# Side-chain substitutions in a minibinder for bacterial N-acetylglutamate synthase

Target, bacterial N-acetylglutamate synthase (possibly a single domain): MDYDGKFFRGRSNSPSGEVGSTTVFEYHQTGSRLWGSYSGGEVVEGHLLGTVADDGSLYFCYHHLNEAGRMMAGHCNSTPTRAADGQLVLQENWQWFTGDASTGYSEVEEIDATELGNSPISID

Starting binder, 66 residues: MSERSEFDDELRAKLAELRAKRDEMYRRHGADPDVSSLEFYRRYGVTESEGYHLLDIVVVEEMLRR

A model of the two together, with the target as the first chain:
């Protein structure tokens, strides 16, 4: 599995999550190393760092500044599946390090770079 | 594997740098040096920049535990 240069957006999230449908992720990969950034919706600026397993699953830690001005951090186990059109959907079990250490479930879906990077209107 | 070992070495180097800056932050706040980065973040009024720094440490430490 190669995540390098892929974009994702929020599809669904548990109530205590801060990633939503306007949150966009940009993933990068070298070997088994994953890193990326995300922003949009409740997220002002976020970063993630992690690893890619041989089966394409991810483990990563993340932190971000939210719109309330609070710093949030947590970790995530992400499992790739494919939609009917062949685009990735990542199924994510996450937990906050900050706050009440709550857990949750989210999905993010792969989007084509032409849906985002070529139109400022698409970015927010 | 050598790729994972190099990644861990980079993380350890970054962690050492972050911890040195955290030691100065703890000193400025009069904090117990044994308080974890996460607990310090919860207990002390920190600036936004200090918050990013402390949570970077939490992230890097967790990545090294895996």
């Amino acid at each position: 599995m190669d995540y390098d240069g892929k974009f994702f957006r929020g599809r669904s999230n548990s109530p205590s999550g801060e990633v939503g449908s306007t949150t966009v992720f940009e993933y990068h990969q070298t070997g088994s190393r994953l890193w990326g950034s995300y922003s949009g919706g409740e997220v002002v600026e976020g970063h993630l760092l992690g690893t890619v397993a041989d089966d394409g699953s991810l483990y990563f830690c993340y932190h971000h500044l939210n719109e309330a001005g609070r710093m949030m951090a947590g970790h995530c186990n992400s499992t790739p599946t494919r939609a009917a059109d062949g685009q990735l959907v990542l199924q994510e079990n996450w937990q906050w390090f900050t706050g009440d250490a709550s857990t949750g479930y989210s999905e993010v879906e792969e989007i084509d770079a032409t849906e985002l990077g070529n139109s400022p209107i698409s970015i927010d | 594997m050598s790729e994972r070992s190099e990644f861990d070495d980079e993380l350890r180097a970054k962690l050492a740098e972050l911890r040195a800056k955290r030691d100065e932050m703890y000193r400025r706040h009069g904090a117990d040096p044994d308080v974890s980065s996460l607990e310090f973040y919860r207990r002390y009024g920190v600036t936004e920049s200090e918050g990013y720094h402390l949570l970077d440490i939490v992230v890097v430490e967790e990545m090294l535990r895996r």

The site consists mostly of strands, bearing the target's Arg33, Leu49, Tyr59, Cys61, His63, Leu65 and Met71, with loops supplying Gly31, Ser32, Phe97 and Thr98. The binder meets it with three helices.

All structures and effects here come from comparing computer predictions, and none is measured. Each mutant is built from and judged against the parent sequence, the best design so far. Substitutions are always in the binder.

## Leu11 to Ala and Met63 to Val

With the starting sequence as the baseline, Leu11 to Ala with Met63 to Val lowers predicted affinity. In the parent, Leu11 of helix 1 grazes the target's Leu49, while Met63 of helix 3 lies against its Leu49, Gly50, Tyr59 and Cys61. The mutant cannot be placed reliably. Both side chains shrink, so either could leave this patch underfilled.

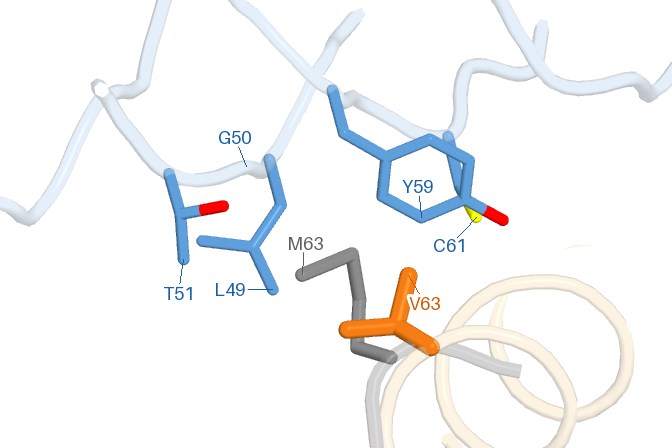
Met63 to Val, laid onto the parent's pose near target Leu49, Tyr59 and Cys61, with the old side chain gray, the new one orange and target residues blue. The close-ups each come from a single predicted structure, whose polar contacts are dashed; the discussion ignores those that don't recur across predictions.

## Asp56 to Leu

For Asp56 to Leu, the predicted effect on binding is unfavorable. Asp56, in helix 3, touches and hydrogen-bonds to the target's His63, whereas the mutant has no dependable binding position. Leucine is bulkier and cannot hydrogen-bond through its side chain, suggesting that a small polar residue better suits this spot.

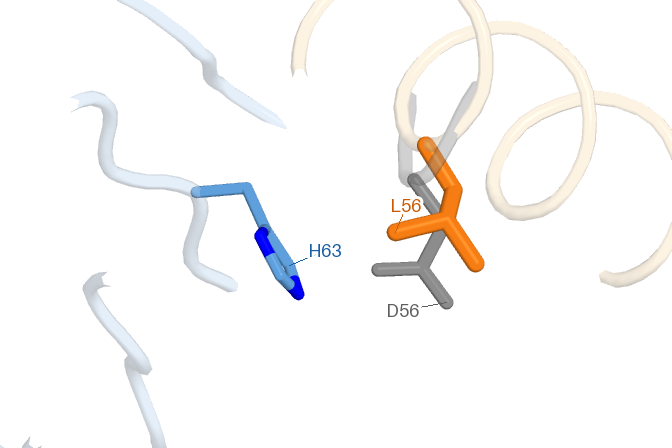
Asp56 to Leu beside target His63.

## His29 to Tyr and Glu48 to Ala

The mutant combining His29 to Tyr and Glu48 to Ala is predicted to be better able to bind the target. Position 29, in helix 1, makes no consistent target contact with either side chain. In helix 3, Glu48 rests against the target's Leu65, while Ala48 only brushes its Met71, and the binder's Tyr52 also leaves Leu65.

Removing a charge beside a hydrophobic residue may help, but the contacts offer no clear explanation. Both substitutions enter the parent sequence.

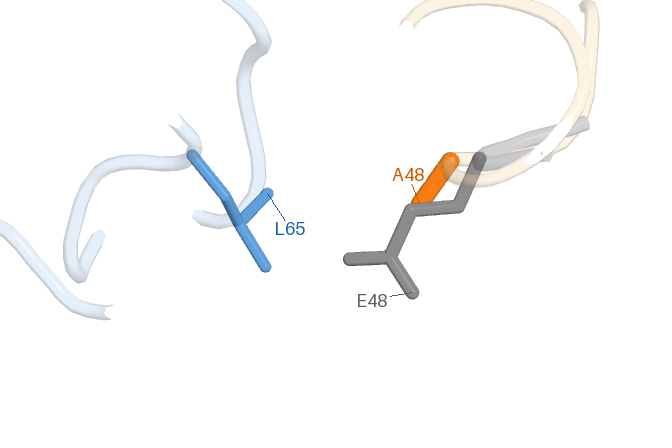
Glu48 to Ala near target Leu65.

## Tyr41 to Trp

With Tyr41 to Trp, binding is expected to decrease sharply. Tyr41, in helix 2, leans on the target's Met71 and hydrogen-bonds to its backbone. The mutant yields no trustworthy arrangement. Tryptophan is larger and lacks the hydroxyl, so it probably cannot reproduce this pairing of shape and hydrogen bond.

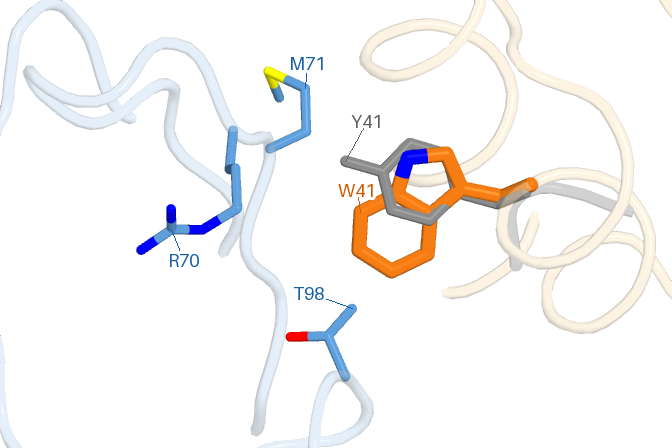
Tyr41 to Trp, laid onto the parent's pose near target Arg70, Met71 and Thr98.

## Phe7 to Trp and Arg66 to Met

Phe7 to Trp together with Arg66 to Met is computed to be unfavorable for binding. In helix 1, Trp7 keeps phenylalanine's contacts with the target's Arg33 and Leu49. At the binder's tail, Met66 still touches the target's Tyr59 but loses arginine's hydrogen bond to its His75. Contacts also shift along helix 3. The lost bond or the larger ring could be responsible.

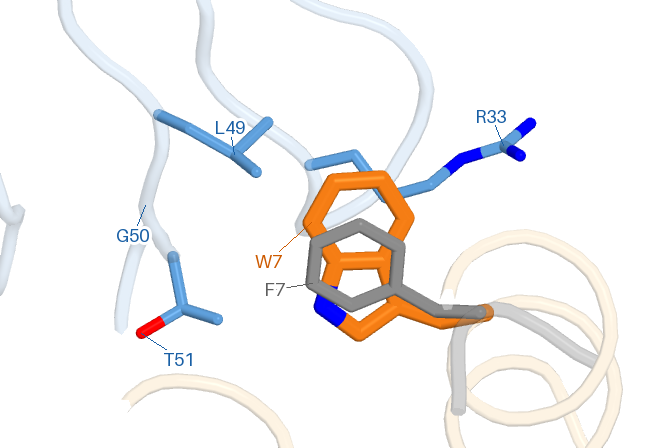
Phe7 to Trp beside target Arg33 and Leu49.

## Glu6 to Asp and Glu10 to Gln

The binder bearing Glu6 to Asp and Glu10 to Gln is predicted to stick to the target far worse than the parent. Both lie in helix 1, where Glu6 has no regular target partner and Glu10 forms a salt bridge with the target's Arg33. The mutant's placement is uncertain. Glutamine lacks the charge for that bridge, making it the likelier cause, though this pair cannot establish that.

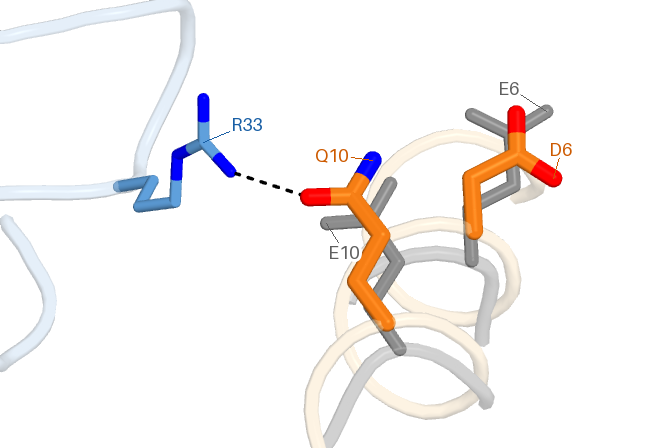
Glu10 to Gln and Glu6 to Asp, with target Arg33.

## Phe7 to Tyr and Leu38 to Met

Relative to the parent, Phe7 to Tyr with Leu38 to Met lowers predicted affinity. Tyr7 stays against the target's Arg33 but trades its Leu49 for Thr51. In helix 2, Met38 keeps leucine's contact with the target's Thr98 and adds Phe97. The added hydroxyl may draw ring 7 away from a useful hydrophobic partner, although Met38 could also carry a cost.

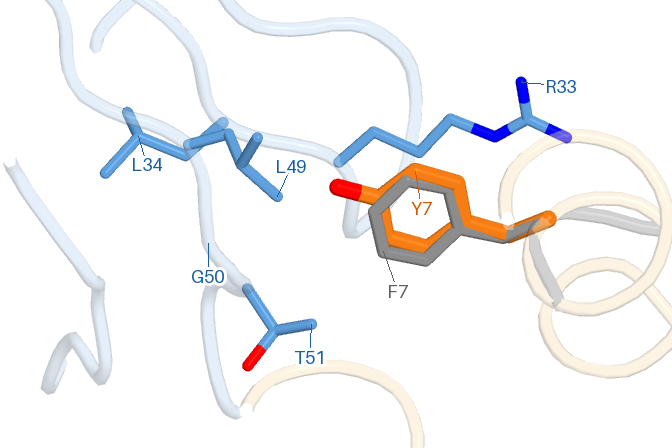
Phe7 to Tyr among target Arg33, Leu49 and Thr51.

## Glu3 to Leu

For Glu3 to Leu, the computed verdict on binding is strongly unfavorable. Near the start of helix 1, Glu3 sits against the target's Gly31 and hydrogen-bonds to the backbone of its Ser32. The mutant has no well-defined position on the target. Exposed loop backbone offers polar groups that leucine cannot satisfy, so an anchor is probably lost.

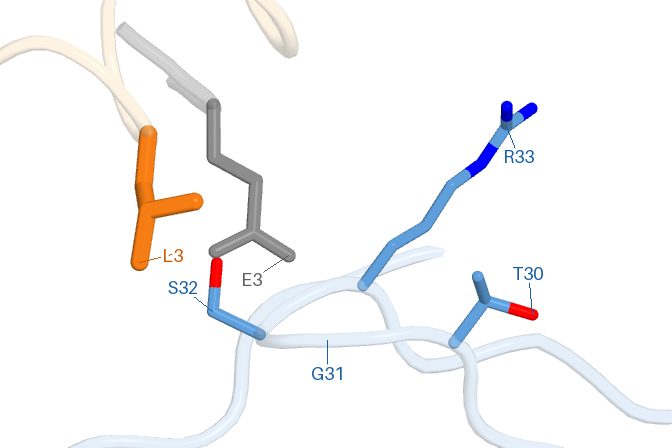
Glu3 to Leu at target Gly31 and Ser32.

## Leu55 to Met

The Leu55 to Met mutant is predicted to be much better able to bind the target. Leu55, in helix 3, contacts the target's Met71, Met72, Ala73 and Thr98. Methionine exchanges Met72 for His63 and keeps the rest. The binder's Tyr52 regains the target's Leu65 and a hydrogen bond to its Glu45 backbone, while the binder's Asp56 loses its bond to His63.

A longer, unbranched side chain plausibly fits this surface more closely. Met55 is carried forward.

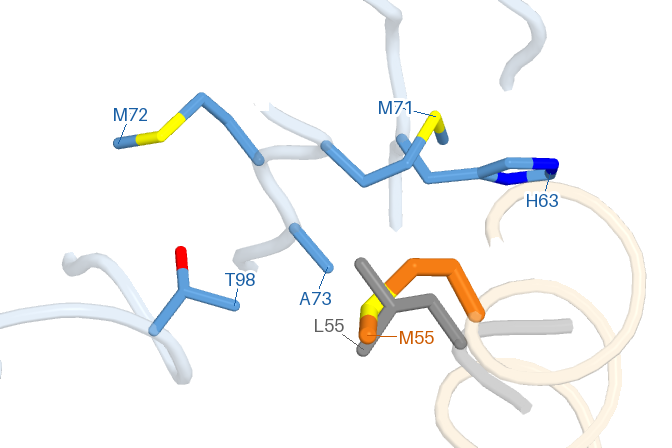
Leu55 to Met among target His63, Met71, Ala73 and Thr98.

## Glu3 to His and Leu38 to Ala

With Glu3 to His and Leu38 to Ala, binding is expected to fall steeply. The parent's Glu3 holds the target's Gly31 and Ser32, while its Leu38 only skims the target's Phe97 and Thr98. The mutant cannot be positioned with confidence. Losing glutamate fits the earlier Leu3 result, but the smaller Ala38 may contribute.

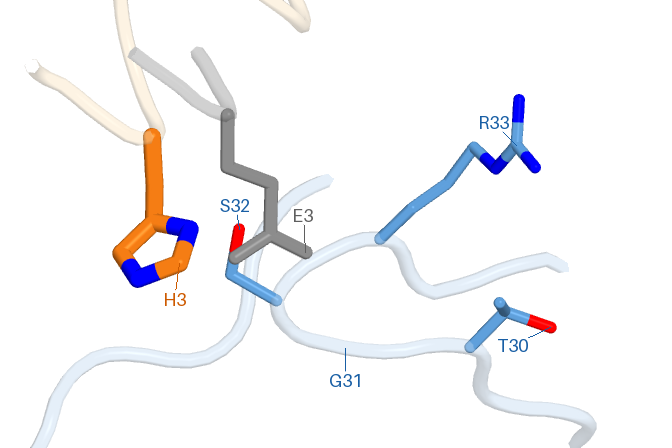
Glu3 to His near target Gly31 and Ser32.

## Met63 to Ile

Met63 to Ile is computed to be roughly neutral for binding. Isoleucine keeps the target's Leu49, Tyr59 and Cys61 but misses Gly50. Meanwhile the binder's Val59 reaches the target's Leu49, and its Leu38 settles against the target's Phe97. This patch seems to accept another hydrophobic side chain of similar size. With no clear gain, Met63 stays.

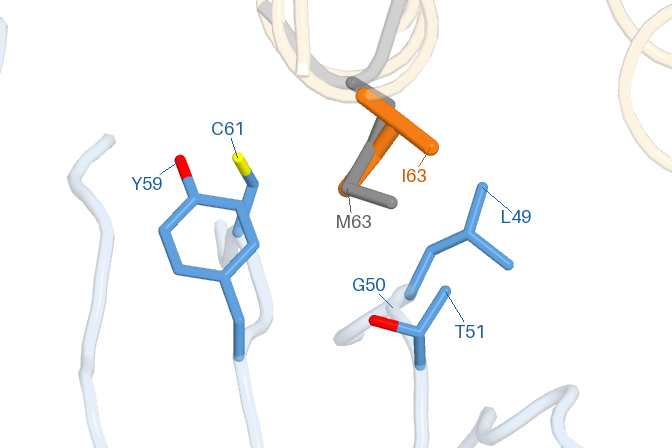
Met63 to Ile beside target Leu49, Gly50, Tyr59 and Cys61.

## Gly51 to Gln

The binder bearing Gly51 to Gln is predicted to hold the target far more weakly than the parent. Gly51, in helix 3, scarcely meets the target's Met71, whereas glutamine presses against it and hydrogen-bonds to its backbone. However, the binder's Tyr52 loses the target's Leu65 and Glu45. The added bulk may disturb how the helix sits, so a new hydrogen bond need not mean a better fit.

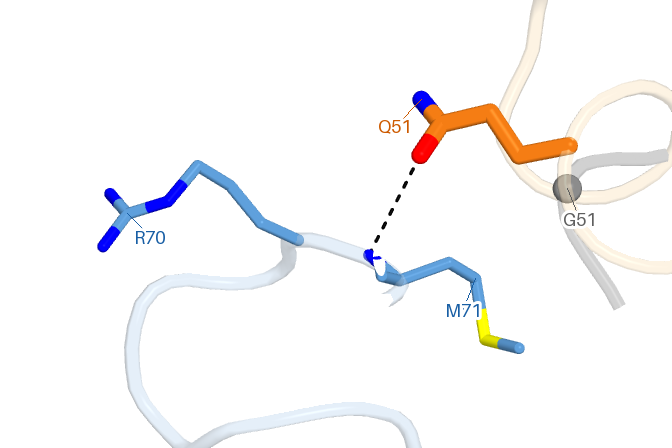
Gly51 to Gln near target Arg70 and Met71.

## Ala48 to Thr and Tyr52 to Glu

Against the parent, Ala48 to Thr with Tyr52 to Glu raises predicted affinity. Ala48 has no lasting target contact, but Thr48 reaches the target's Leu65. Glu52 retains the target's His63 and Met71, giving up tyrosine's Leu65 contact and its hydrogen bond to the Glu45 backbone. The binder's Asp56 recovers its bond to His63, and its Leu38 and Val59 gain the target's Phe97 and Leu49, respectively.

Threonine may take over at Leu65 while glutamate suits the nearby histidine, but neither is tested alone. Both join the parent sequence.

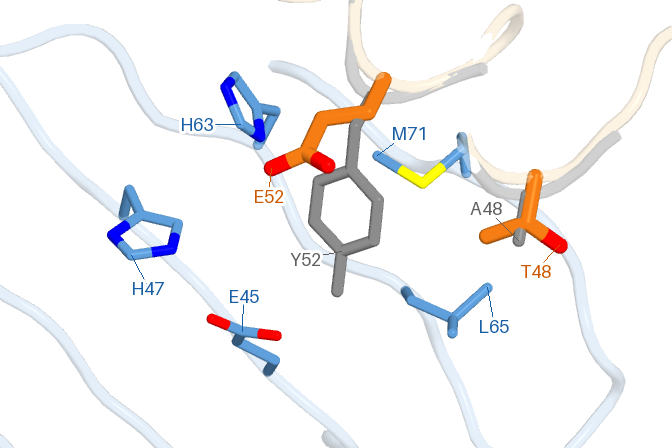
Ala48 to Thr and Tyr52 to Glu near target His63, Leu65 and Met71.

## Leu11 to Trp and Glu62 to Asp

For Leu11 to Trp with Glu62 to Asp, the predicted effect on binding is strongly unfavorable. Leu11 lightly touches the target's Leu49, and Glu62, in helix 3, lies along its Cys61 and Phe97. No reliable complex emerges for the mutant. Tryptophan may crowd its surroundings, or the shorter aspartate may fail to reach glutamate's partners.

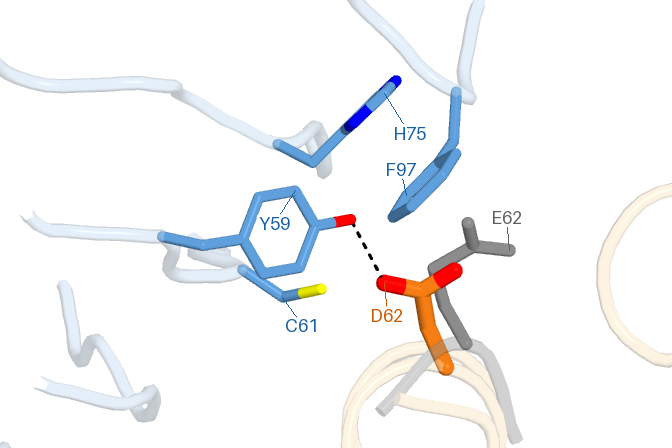
Glu62 to Asp near target Cys61 and Phe97.

## Glu3 to Asp and Leu11 to Val

The mutant with Glu3 to Asp and Leu11 to Val is predicted to be far less able to bind the target. Asp3 loses glutamate's contact with the target's Gly31 and its hydrogen bonds to Ser32. Val11 no longer grazes the target's Leu49, and the binder's Phe7 and Val59 lose that residue too. Aspartate keeps the charge, so reach seems to matter at position 3, although Val11 may share the blame.

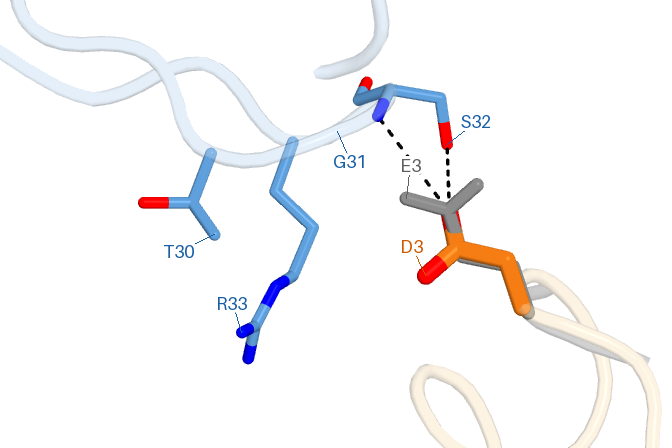
Glu3 to Asp near target Gly31 and Ser32.

## Glu10 to Gln and Met63 to Ile

With Glu10 to Gln and Met63 to Ile, binding is expected to decrease. Gln10 loses the salt bridge to the target's Arg33, and Ile63 again keeps its Leu49, Tyr59 and Cys61 without Gly50. The binder's Leu11 gains the target's Leu49, while its Glu52 leaves the target's His63. Since Ile63 alone is about neutral in an earlier parent, the missing salt bridge is the likelier cause.

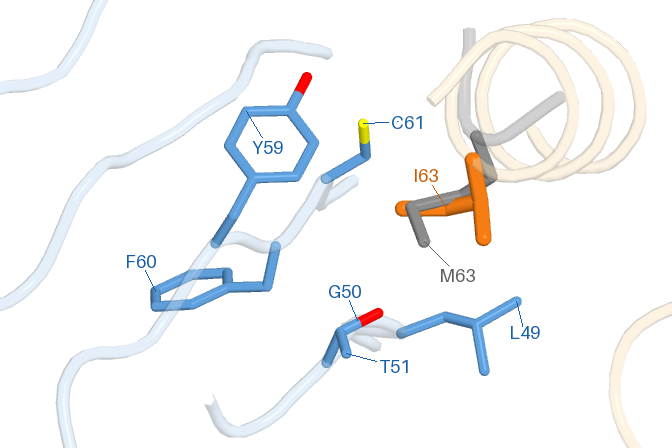
Met63 to Ile near target Leu49, Tyr59 and Cys61.

## The resulting binder

The best design carries His29 to Tyr, Glu48 to Thr (by way of Ala), Tyr52 to Glu and Leu55 to Met. It is predicted to bind far better than the start, with a confidently modelled interface.

Final sequence: MSERSEFDDELRAKLAELRAKRDEMYRRYGADPDVSSLEFYRRYGVTTSEGEHLMDIVVVEEMLRR

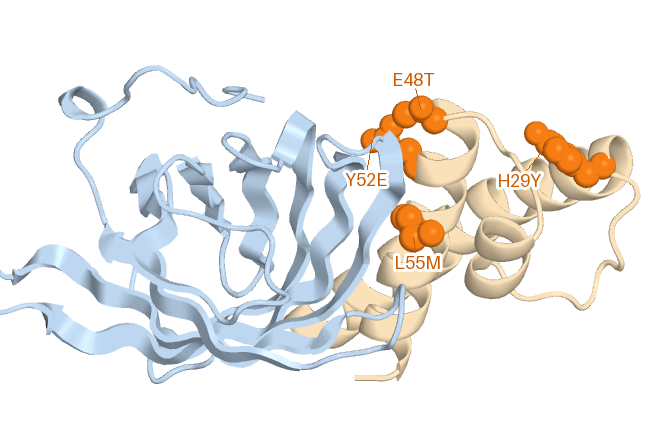
The whole final complex, with the target pale blue, the binder pale orange and side chains that differ from the start as orange spheres.

## What the predictions favor

Helix 3 carries the center of the interface. The predictions favor methionine at binder position 55, against the target's His63, Met71, Ala73 and Thr98, and methionine or isoleucine at 63, over its Leu49, Tyr59 and Cys61. They prefer the tiny glycine at 51 to glutamine, aspartate to leucine at 56 beside the target's His63, and Thr48 and Glu52 as a pair.

In helices 1 and 2, they favor specific polar partners: binder Glu3 for the target's Ser32, Glu10 for its Arg33, and Tyr41 for its Met71 backbone. Binder Phe7, Leu11, Leu38, Glu62 and Arg66 also look worth keeping, though the evidence comes only from paired substitutions.

The changes to avoid, in these predictions, are those that shorten or neutralize the anchoring glutamates, put hydrophobic side chains in place of their hydrogen bonds, or add bulk at binder positions 41 and 51 beside the target's Met71.